Q: What surface does this minibinder cover on its target, an ArsR family transcriptional regulator from Sorangium cellulosum?

Target: MLNHMVQCSSARLDASFAALSDATRRGVLEQLGRADASITDLAERFHMTLTGMKKHVGVLERAGLVTTEKVGRVRTCKLGPRGLDEETAWIERYRQLWAARFDELDKVIEELKRKENVDGRK

Starting binder: SNKKITLSEGVQEVMDFIKELKKEGIDEDVLEKIFEFLKEFRKEMYKVIDEPIDIPDLSSVKNIEELKNYLKELVQKFIDLLKEYLITLVQ

Predicted complex (target, then binder):
């Protein structure tokens, strides 16, 4: 069941991890956890062009990690309402999957070593 | 010593290392299984991360058991990196 759900939400998980894979975007999220900010404020704080920051905010917004709204003449960024429970659960499932794959690799290697000993007879 | 390369580049270096070991003719079928395992890991990494990270030096790997442990470390580094990404969202 969990494997089915994780696979079915793969596009959202892909977007989440792609958004989080950039150090600037992680810093933006940390800053927004403290206080909402305009894109102009974020560009200044992170020492980049307005165009560059708009691209980062766009990636975060498409992943659902940030929302923007226009308040007067200013576009304000804030953390999106969803948490990261789905991503956290996926990481744990991924860890378990690879642990099982290593166990299988160990078994295959042991079987190959056993066959080698048998094949050593004339 | 460690290198600052992407995890995908580090996986490729291990795959190249295994190819050189196979030329020596020892443990070929075991090495082939390890190579196939690593190809599968690389396929599942396709969505990840062009940041360089510290990856341990392969020159210290001297036998199949150490190679397996090296692979376990690479997979764990990937998992740790994903977890690191989520930690930045402290609420």
């Amino acid at each position: 069941m969990l494997n089915h759900m994780v696979q079915c939400s793969s596009a959202r998980l892909d977007a989440s991890f792609a958004a989080l894979s950039d150090a600037t975007r992680r810093g933006v999220l940390e800053q927004l956890g403290r206080a909402d900010a305009s894109i102009t404020d974020l560009a200044e704080r992170f020492h980049m062009t307005l165009t560059g920051m708009k691209k980062h905010v766009g990636v975060l917004e498409r992943a659902g990690l940030v929302t923007t709204e226009k308040v007067g003449r200013v576009r304000t960024c804030k953390l999106g309402p969803r948490g990261l429970d789905e991503e956290t659960a996926w990481i744990e499932r991924y860890r378990q999957l690879w642990a099982a794959r290593f166990d299988e690799l160990d078994k295959v290697i042991e079987e190959l070593k056993r066959k080698e000993n048998v094949d050593g007879r004339k | 010593s460690n290198k600052k390369i992407t995890l995908s580049e580090g996986v490729q270096e291990v795959m190249d290392f295994i190819k050189e070991l196979k030329k020596e003719g020892i443990d070929e079928d075991v090495l082939e299984k390890i190579f196939e395992f690593l190809k599968e890991f690389r396929k599942e990494m396709y969505k990840v991360i062009d940041e360089p990270i510290d990856i341990p030096d392969l020159s210290s790997v001297k036998n199949i058991e150490e190679l397996k442990n090296y692979l376990k470390e690479l997979v764990q580094k990937f998992i740790d990196l994903l977890k690191e990404y989520l930690i930045t969202l402290v609420q």

A: It covers a mostly helical surface, formed by a stretch near the target's N-terminus and a longer one toward its C-terminus. The binder meets it chiefly with its second and third helices. All structures and binding outcomes here come from prediction, not measurement.

Q: Each step is compared with the template, the best design so far. What does E44M+L71E+L89R do?

A: It is predicted to be strongly deleterious. No reliable pose emerges. In the template, binder Glu44 forms a salt bridge with target Arg101, while binder Leu71 rests on target Phe102 and binder Leu89 on target Leu20, Leu29 and Leu84. Putting charges into these greasy contacts is probably costly, as may be losing the salt bridge.

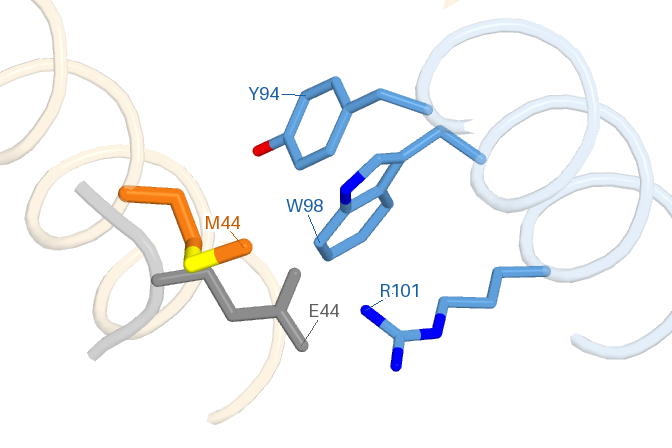
E44M laid onto the template's pose near target Tyr94, Trp98 and Arg101, with the old side chain gray, the new one orange and target residues blue. These views use one predicted model apiece and draw its polar contacts as dashes; only those that persist from model to model count as bonds in the text.

Q: What about F37K+L82S?

A: This variant is far less likely to bind, by the model. Binder Phe37 normally lies against target Trp98, Arg101, Phe102 and Leu105, and binder Leu82 against target Phe17, Trp90 and Ile91. Lysine and serine are poor substitutes on such largely nonpolar patches, which may be why the binder cannot be placed with confidence.

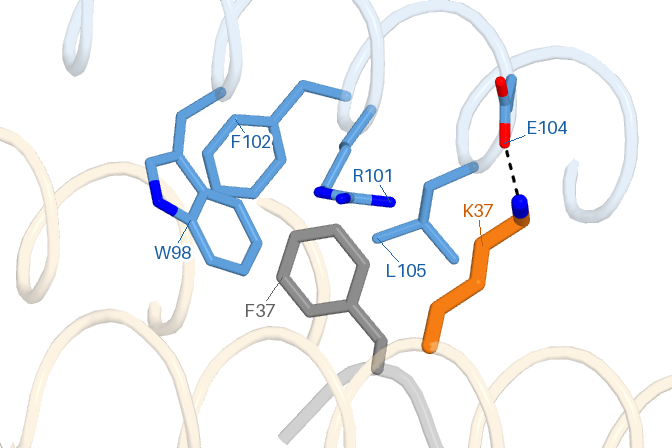
F37K with target Trp98, Arg101, Phe102 and Leu105.

Q: And F37K+K47E+L82S?

A: That too is computed to be highly unfavorable. Binder Lys47 only grazes target Asp14 in the template. Reversing its charge does not make up for the other two mutations, and the pose remains uncertain.

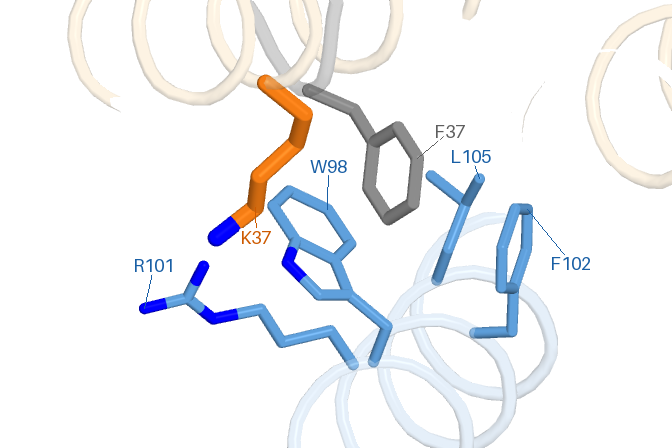
F37K laid onto the template's pose, beside target Trp98, Arg101, Phe102 and Leu105.

Q: How does F41M+Y85E+Q91Y fare?

A: It is predicted to be harmful. Binder Met41 still touches target Trp98, and binder position 91 has no lasting contact either way. Binder Glu85 gains a salt bridge with target Arg26 but gives up the tyrosine's contacts with target Leu20 and Ser21. The charge pair may not repay the ring's broader coverage.

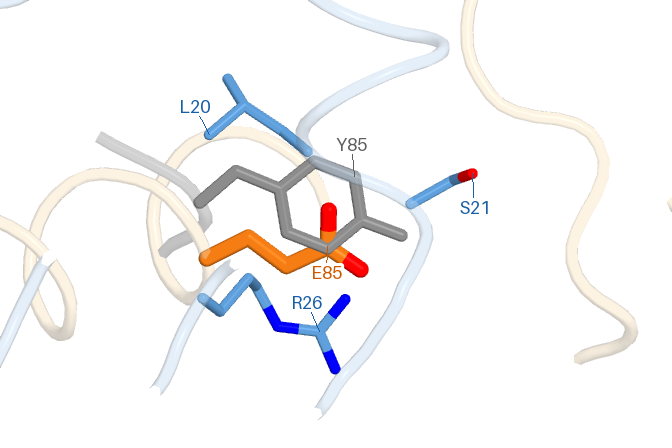
Y85E with target Leu20, Ser21 and Arg26.

Q: What happens with F37K+F41I?

A: The pair is predicted to be severely deleterious. It removes both binder phenylalanines that lie against target Trp98, and no dependable pose remains. Binder Leu82 is intact this time, so damage around that tryptophan appears sufficient to undo the modelled complex.

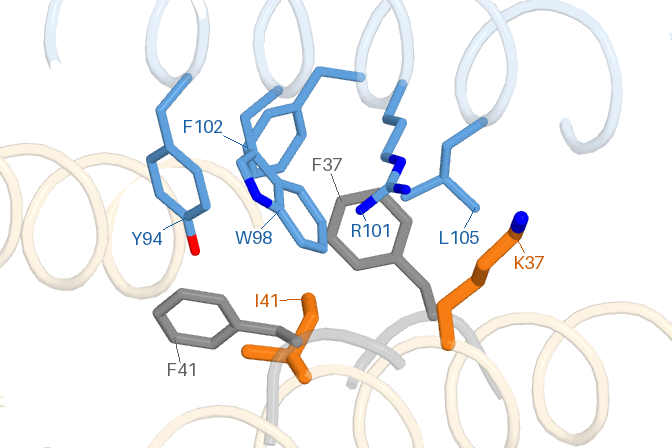
F37K+F41I laid onto the template's pose, near target Tyr94, Trp98, Arg101 and Phe102.

Q: And with L82I+Q91A?

A: By the model, this binder is much less likely to bind. Its placement becomes uncertain. Since binder Gln91 has no stable partner, suspicion falls on the loss of binder Leu82 from target Phe17, Trp90 and Ile91. Isoleucine is just as greasy but branches nearer the backbone, so shape may matter here.

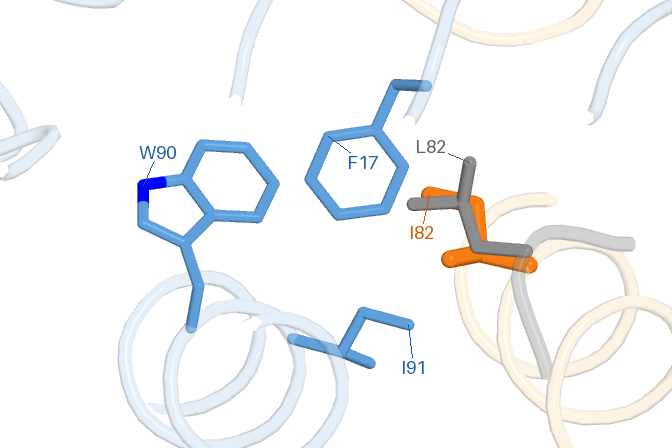
L82I with target Phe17, Trp90 and Ile91.

Q: What comes of D29P+F41A+Y85L?

A: The combination is computed to be unfavorable. Binder Pro29 and Ala41 keep their contacts with target Leu112 and Trp98, respectively, but the pose shifts. Binder Leu85, like the glutamate before it, holds target Arg26 and loses target Leu20 and Ser21, again suggesting a role for the ring.

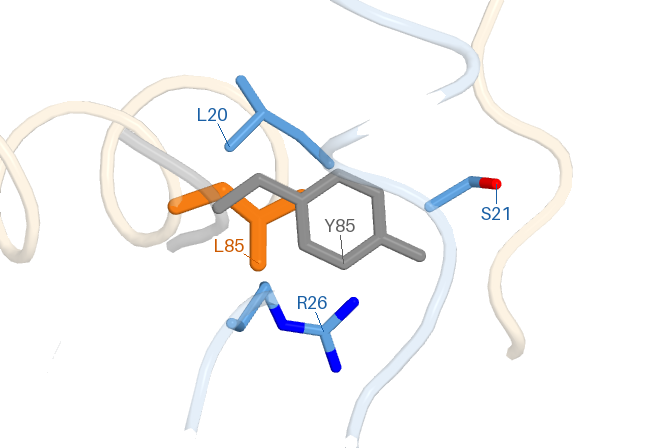
Y85L with target Leu20, Ser21 and Arg26.

Q: How about L82Y+L89P+Q91I?

A: These mutations are predicted to be deleterious. In a shifted pose, binder Tyr82 meets target Trp90 and Tyr94, leaving target Phe17 and Ile91. Binder Pro89 trades the target's leucine cluster for its Arg26 and Glu30, and binder Ile91 finds no regular partner. Salt bridges to target Arg26 and Arg101 also vanish. A bulky ring and a helix-disrupting proline could each disturb the fit.

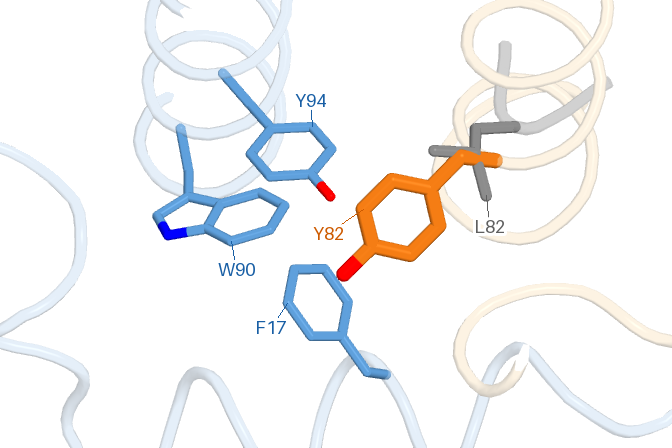
L82Y, with the old binder laid onto the new pose, near target Phe17, Trp90 and Tyr94.

Q: What is the result of E44K+L82D+Y85N?

A: It is predicted to be very harmful. The model settles on no clear pose. Judging from the template, binder Lys44 would face the like charge of target Arg101, binder Asp82 would bring a charge into a hydrophobic patch, and binder Asn85 would cover less than tyrosine. Any of these could contribute.

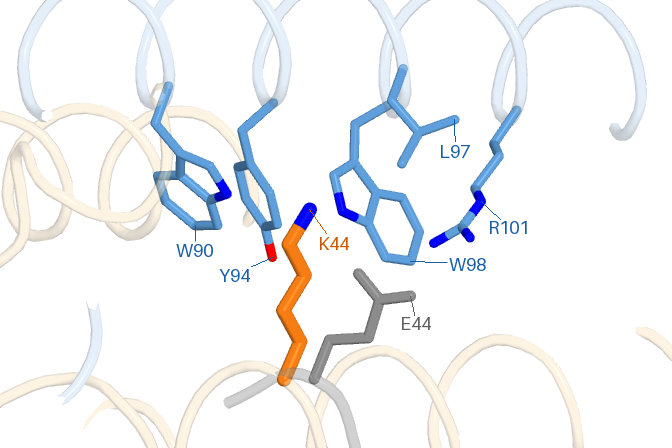
E44K laid onto the template's pose, near target Tyr94, Trp98 and Arg101.

Q: What does I49T+L86V+T88I do?

A: It is computed to be strongly favorable, and becomes the template. Binder Thr49, in a loop, only brushes target Ser21, as isoleucine did. Binder Val86 keeps target Leu84 and Ile91 while releasing target Phe17, Glu87 and Thr88. Binder Ile88 retains target Arg26 and adds target Glu30, presumably lying along their carbon stems. Elsewhere, binder Lys33 and Ile34 reach target Leu105. The smaller valine may let the helices seat better, but no mutation can be credited alone.

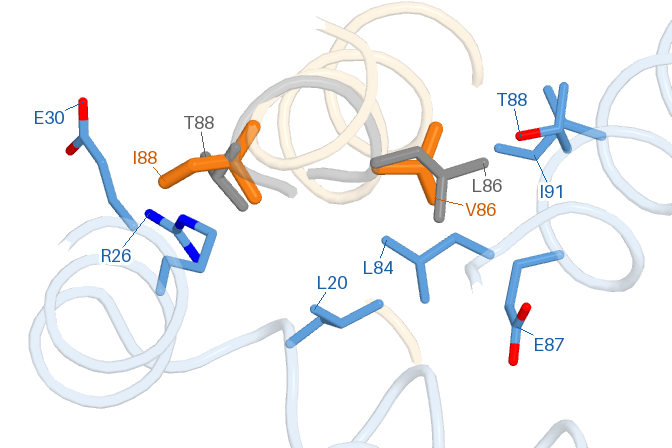
L86V+T88I with target Arg26, Glu30, Leu84, Glu87 and Ile91.

Q: From there, what about K47E+V86L?

A: The variant is less likely to bind, by the model. In this template, binder Lys47 lies against target Phe17 and Trp90, whereas glutamate merely skims target Ser21. Restoring binder Leu86 regains target Glu87. Lysine's long carbon chain may suit those rings, or valine may fit better at binder position 86; this step cannot separate the two.

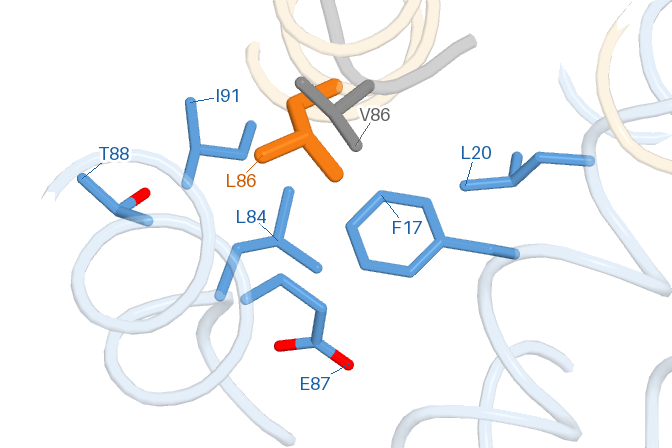
V86L with target Phe17, Leu84, Glu87 and Ile91.

Q: And E65P+I79Q+L89I?

A: A large change, predicted to be deleterious. The binder adopts a different pose. Its residue 79 moves from target Arg95 to Phe102, its residue 89 from target Leu29 and Leu84 to Tyr94, and its residue 65 from the edge of target Ile109 toward Arg114 and Lys115. These new contacts reflect the displacement and do not reveal its cause.

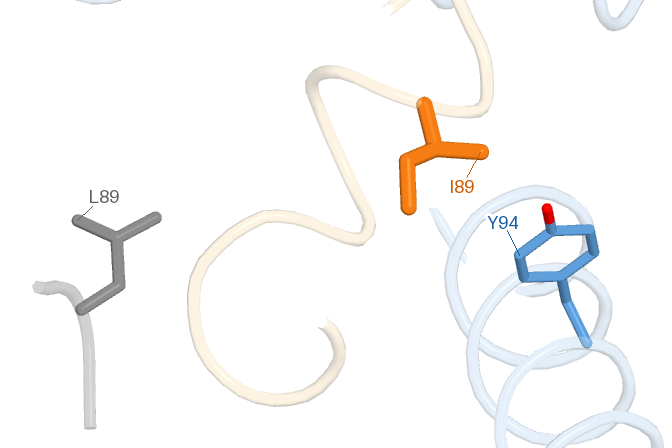
L89I, with the old binder laid onto the new pose, beside target Tyr94.

Q: How does E40S+L71I turn out?

A: It is computed to be unfavorable. Binder position 40 is marginal, glancing off target Arg101 before and Trp98 after. Binder Ile71 hardly reaches target Phe102, which leucine sat against, and binder Lys33 loses its salt bridge to target Glu104. Leucine's shape may again be the better match.

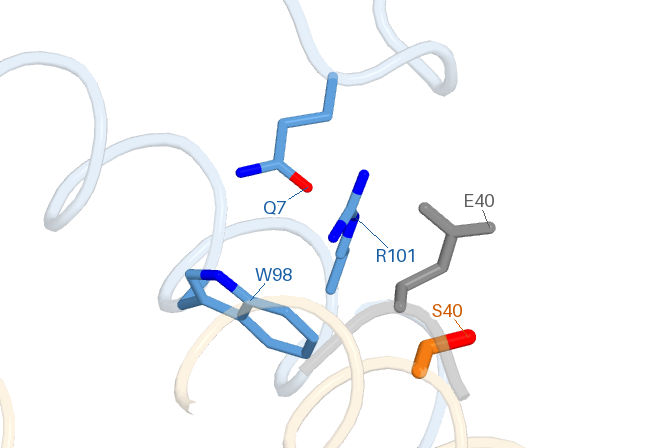
E40S with target Gln7, Trp98 and Arg101.

Q: What about D27Y+L58I?

A: This pair is predicted to be helpful, and is carried into the template. Binder Asp27, in a loop, sits near the like charge of target Glu116, whereas tyrosine leans on target Leu112. Exchanging repulsion for nonpolar contact is a plausible explanation. Binder position 58 stays off the interface, though it could act through the fold.

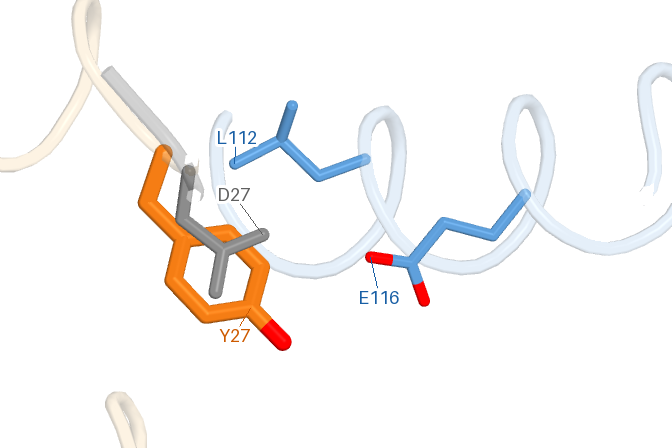
D27Y with target Leu112 and Glu116.

Q: What does V48N+I79Y do?

A: It is predicted to be markedly harmful. Binder position 48 remains at the fringe of target Ser21. Binder Tyr79 keeps target Arg95 and adds target Tyr94, but binder Tyr46, Phe78 and Lys83 lose target Ala18, Trp90 and Ile91, respectively. The larger ring may crowd its neighbors, although the contacts hardly explain so large a drop.

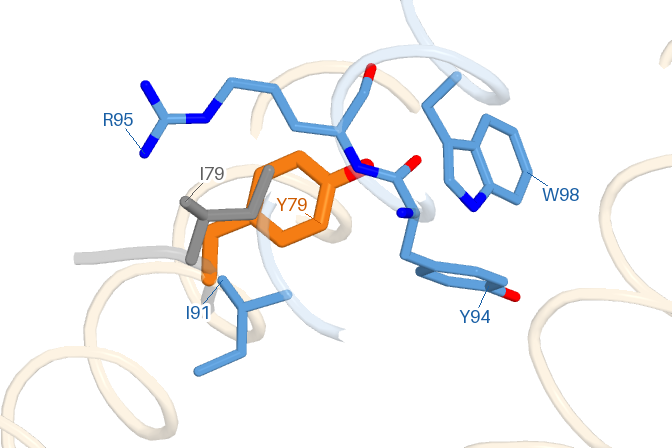
I79Y with target Ile91, Tyr94, Arg95 and Trp98.

Q: And E65Q+I88H?

A: It is predicted to be neutral, so the template stays. Glutamine at binder position 65 removes a like charge near target Asp106. Binder His88 trades contact with target Arg26 for a hydrogen bond to target Glu30, and binder Thr49 gains hydrogen bonds to target Arg26 and the Ser21 backbone. Binder Tyr85, however, loses target Leu20. The gains and losses may cancel.

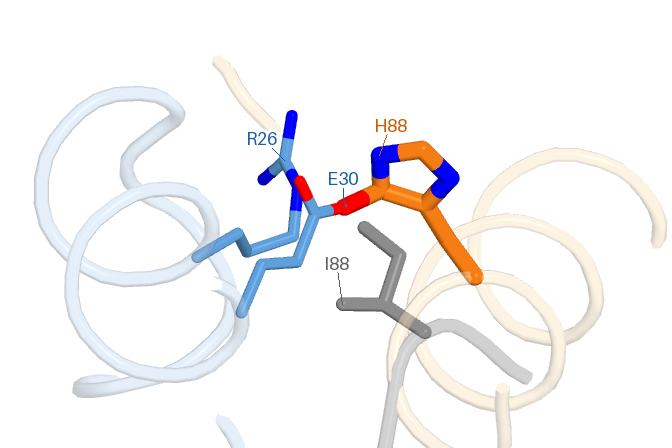
I88H with target Arg26 and Glu30.

Q: Which design is best overall?

A: The one carrying D27Y+I49T+L58I+L86V+T88I. By the model, it is far more likely to bind than the start, and its interface is predicted with confidence.

Final binder: SNKKITLSEGVQEVMDFIKELKKEGIYEDVLEKIFEFLKEFRKEMYKVTDEPIDIPDISSVKNIEELKNYLKELVQKFIDLLKEYVIILVQ

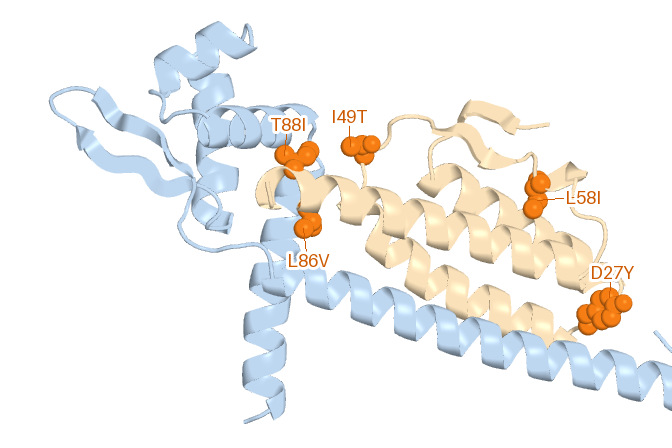
The final complex, with the target pale blue, the binder pale orange and side chains that differ from the start as orange spheres.

Q: So what does this target want from a binder?

A: The predictions favor a long, closely fitted hydrophobic face. Aromatic rings at binder positions 37 and 41 flank target Trp98. Leucines at binder positions 71, 82 and 89 cover, in turn, target Phe102, the Phe17 and Ile91 patch, and the Leu29 and Leu84 cluster. Binder Tyr85 spans target Leu20, Ser21 and Arg26, while binder Ile79 and Lys47 lie along target Arg95 and Trp90, respectively.

At the margins, the model prefers binder Thr49, Val86 and Ile88 as a set, with histidine apparently tolerated at 88, and binder Tyr27, introduced with Ile58, against target Leu112. Salt bridges from binder Lys33 and Lys68 to target Glu104 and Asp106 border the face.

The predictions argue against charged or small polar residues on the hydrophobic patches, larger rings at binder positions 79 and 82, and assuming that isoleucine can replace an interface leucine. Because the mutations come in groups, each single-position preference remains an inference.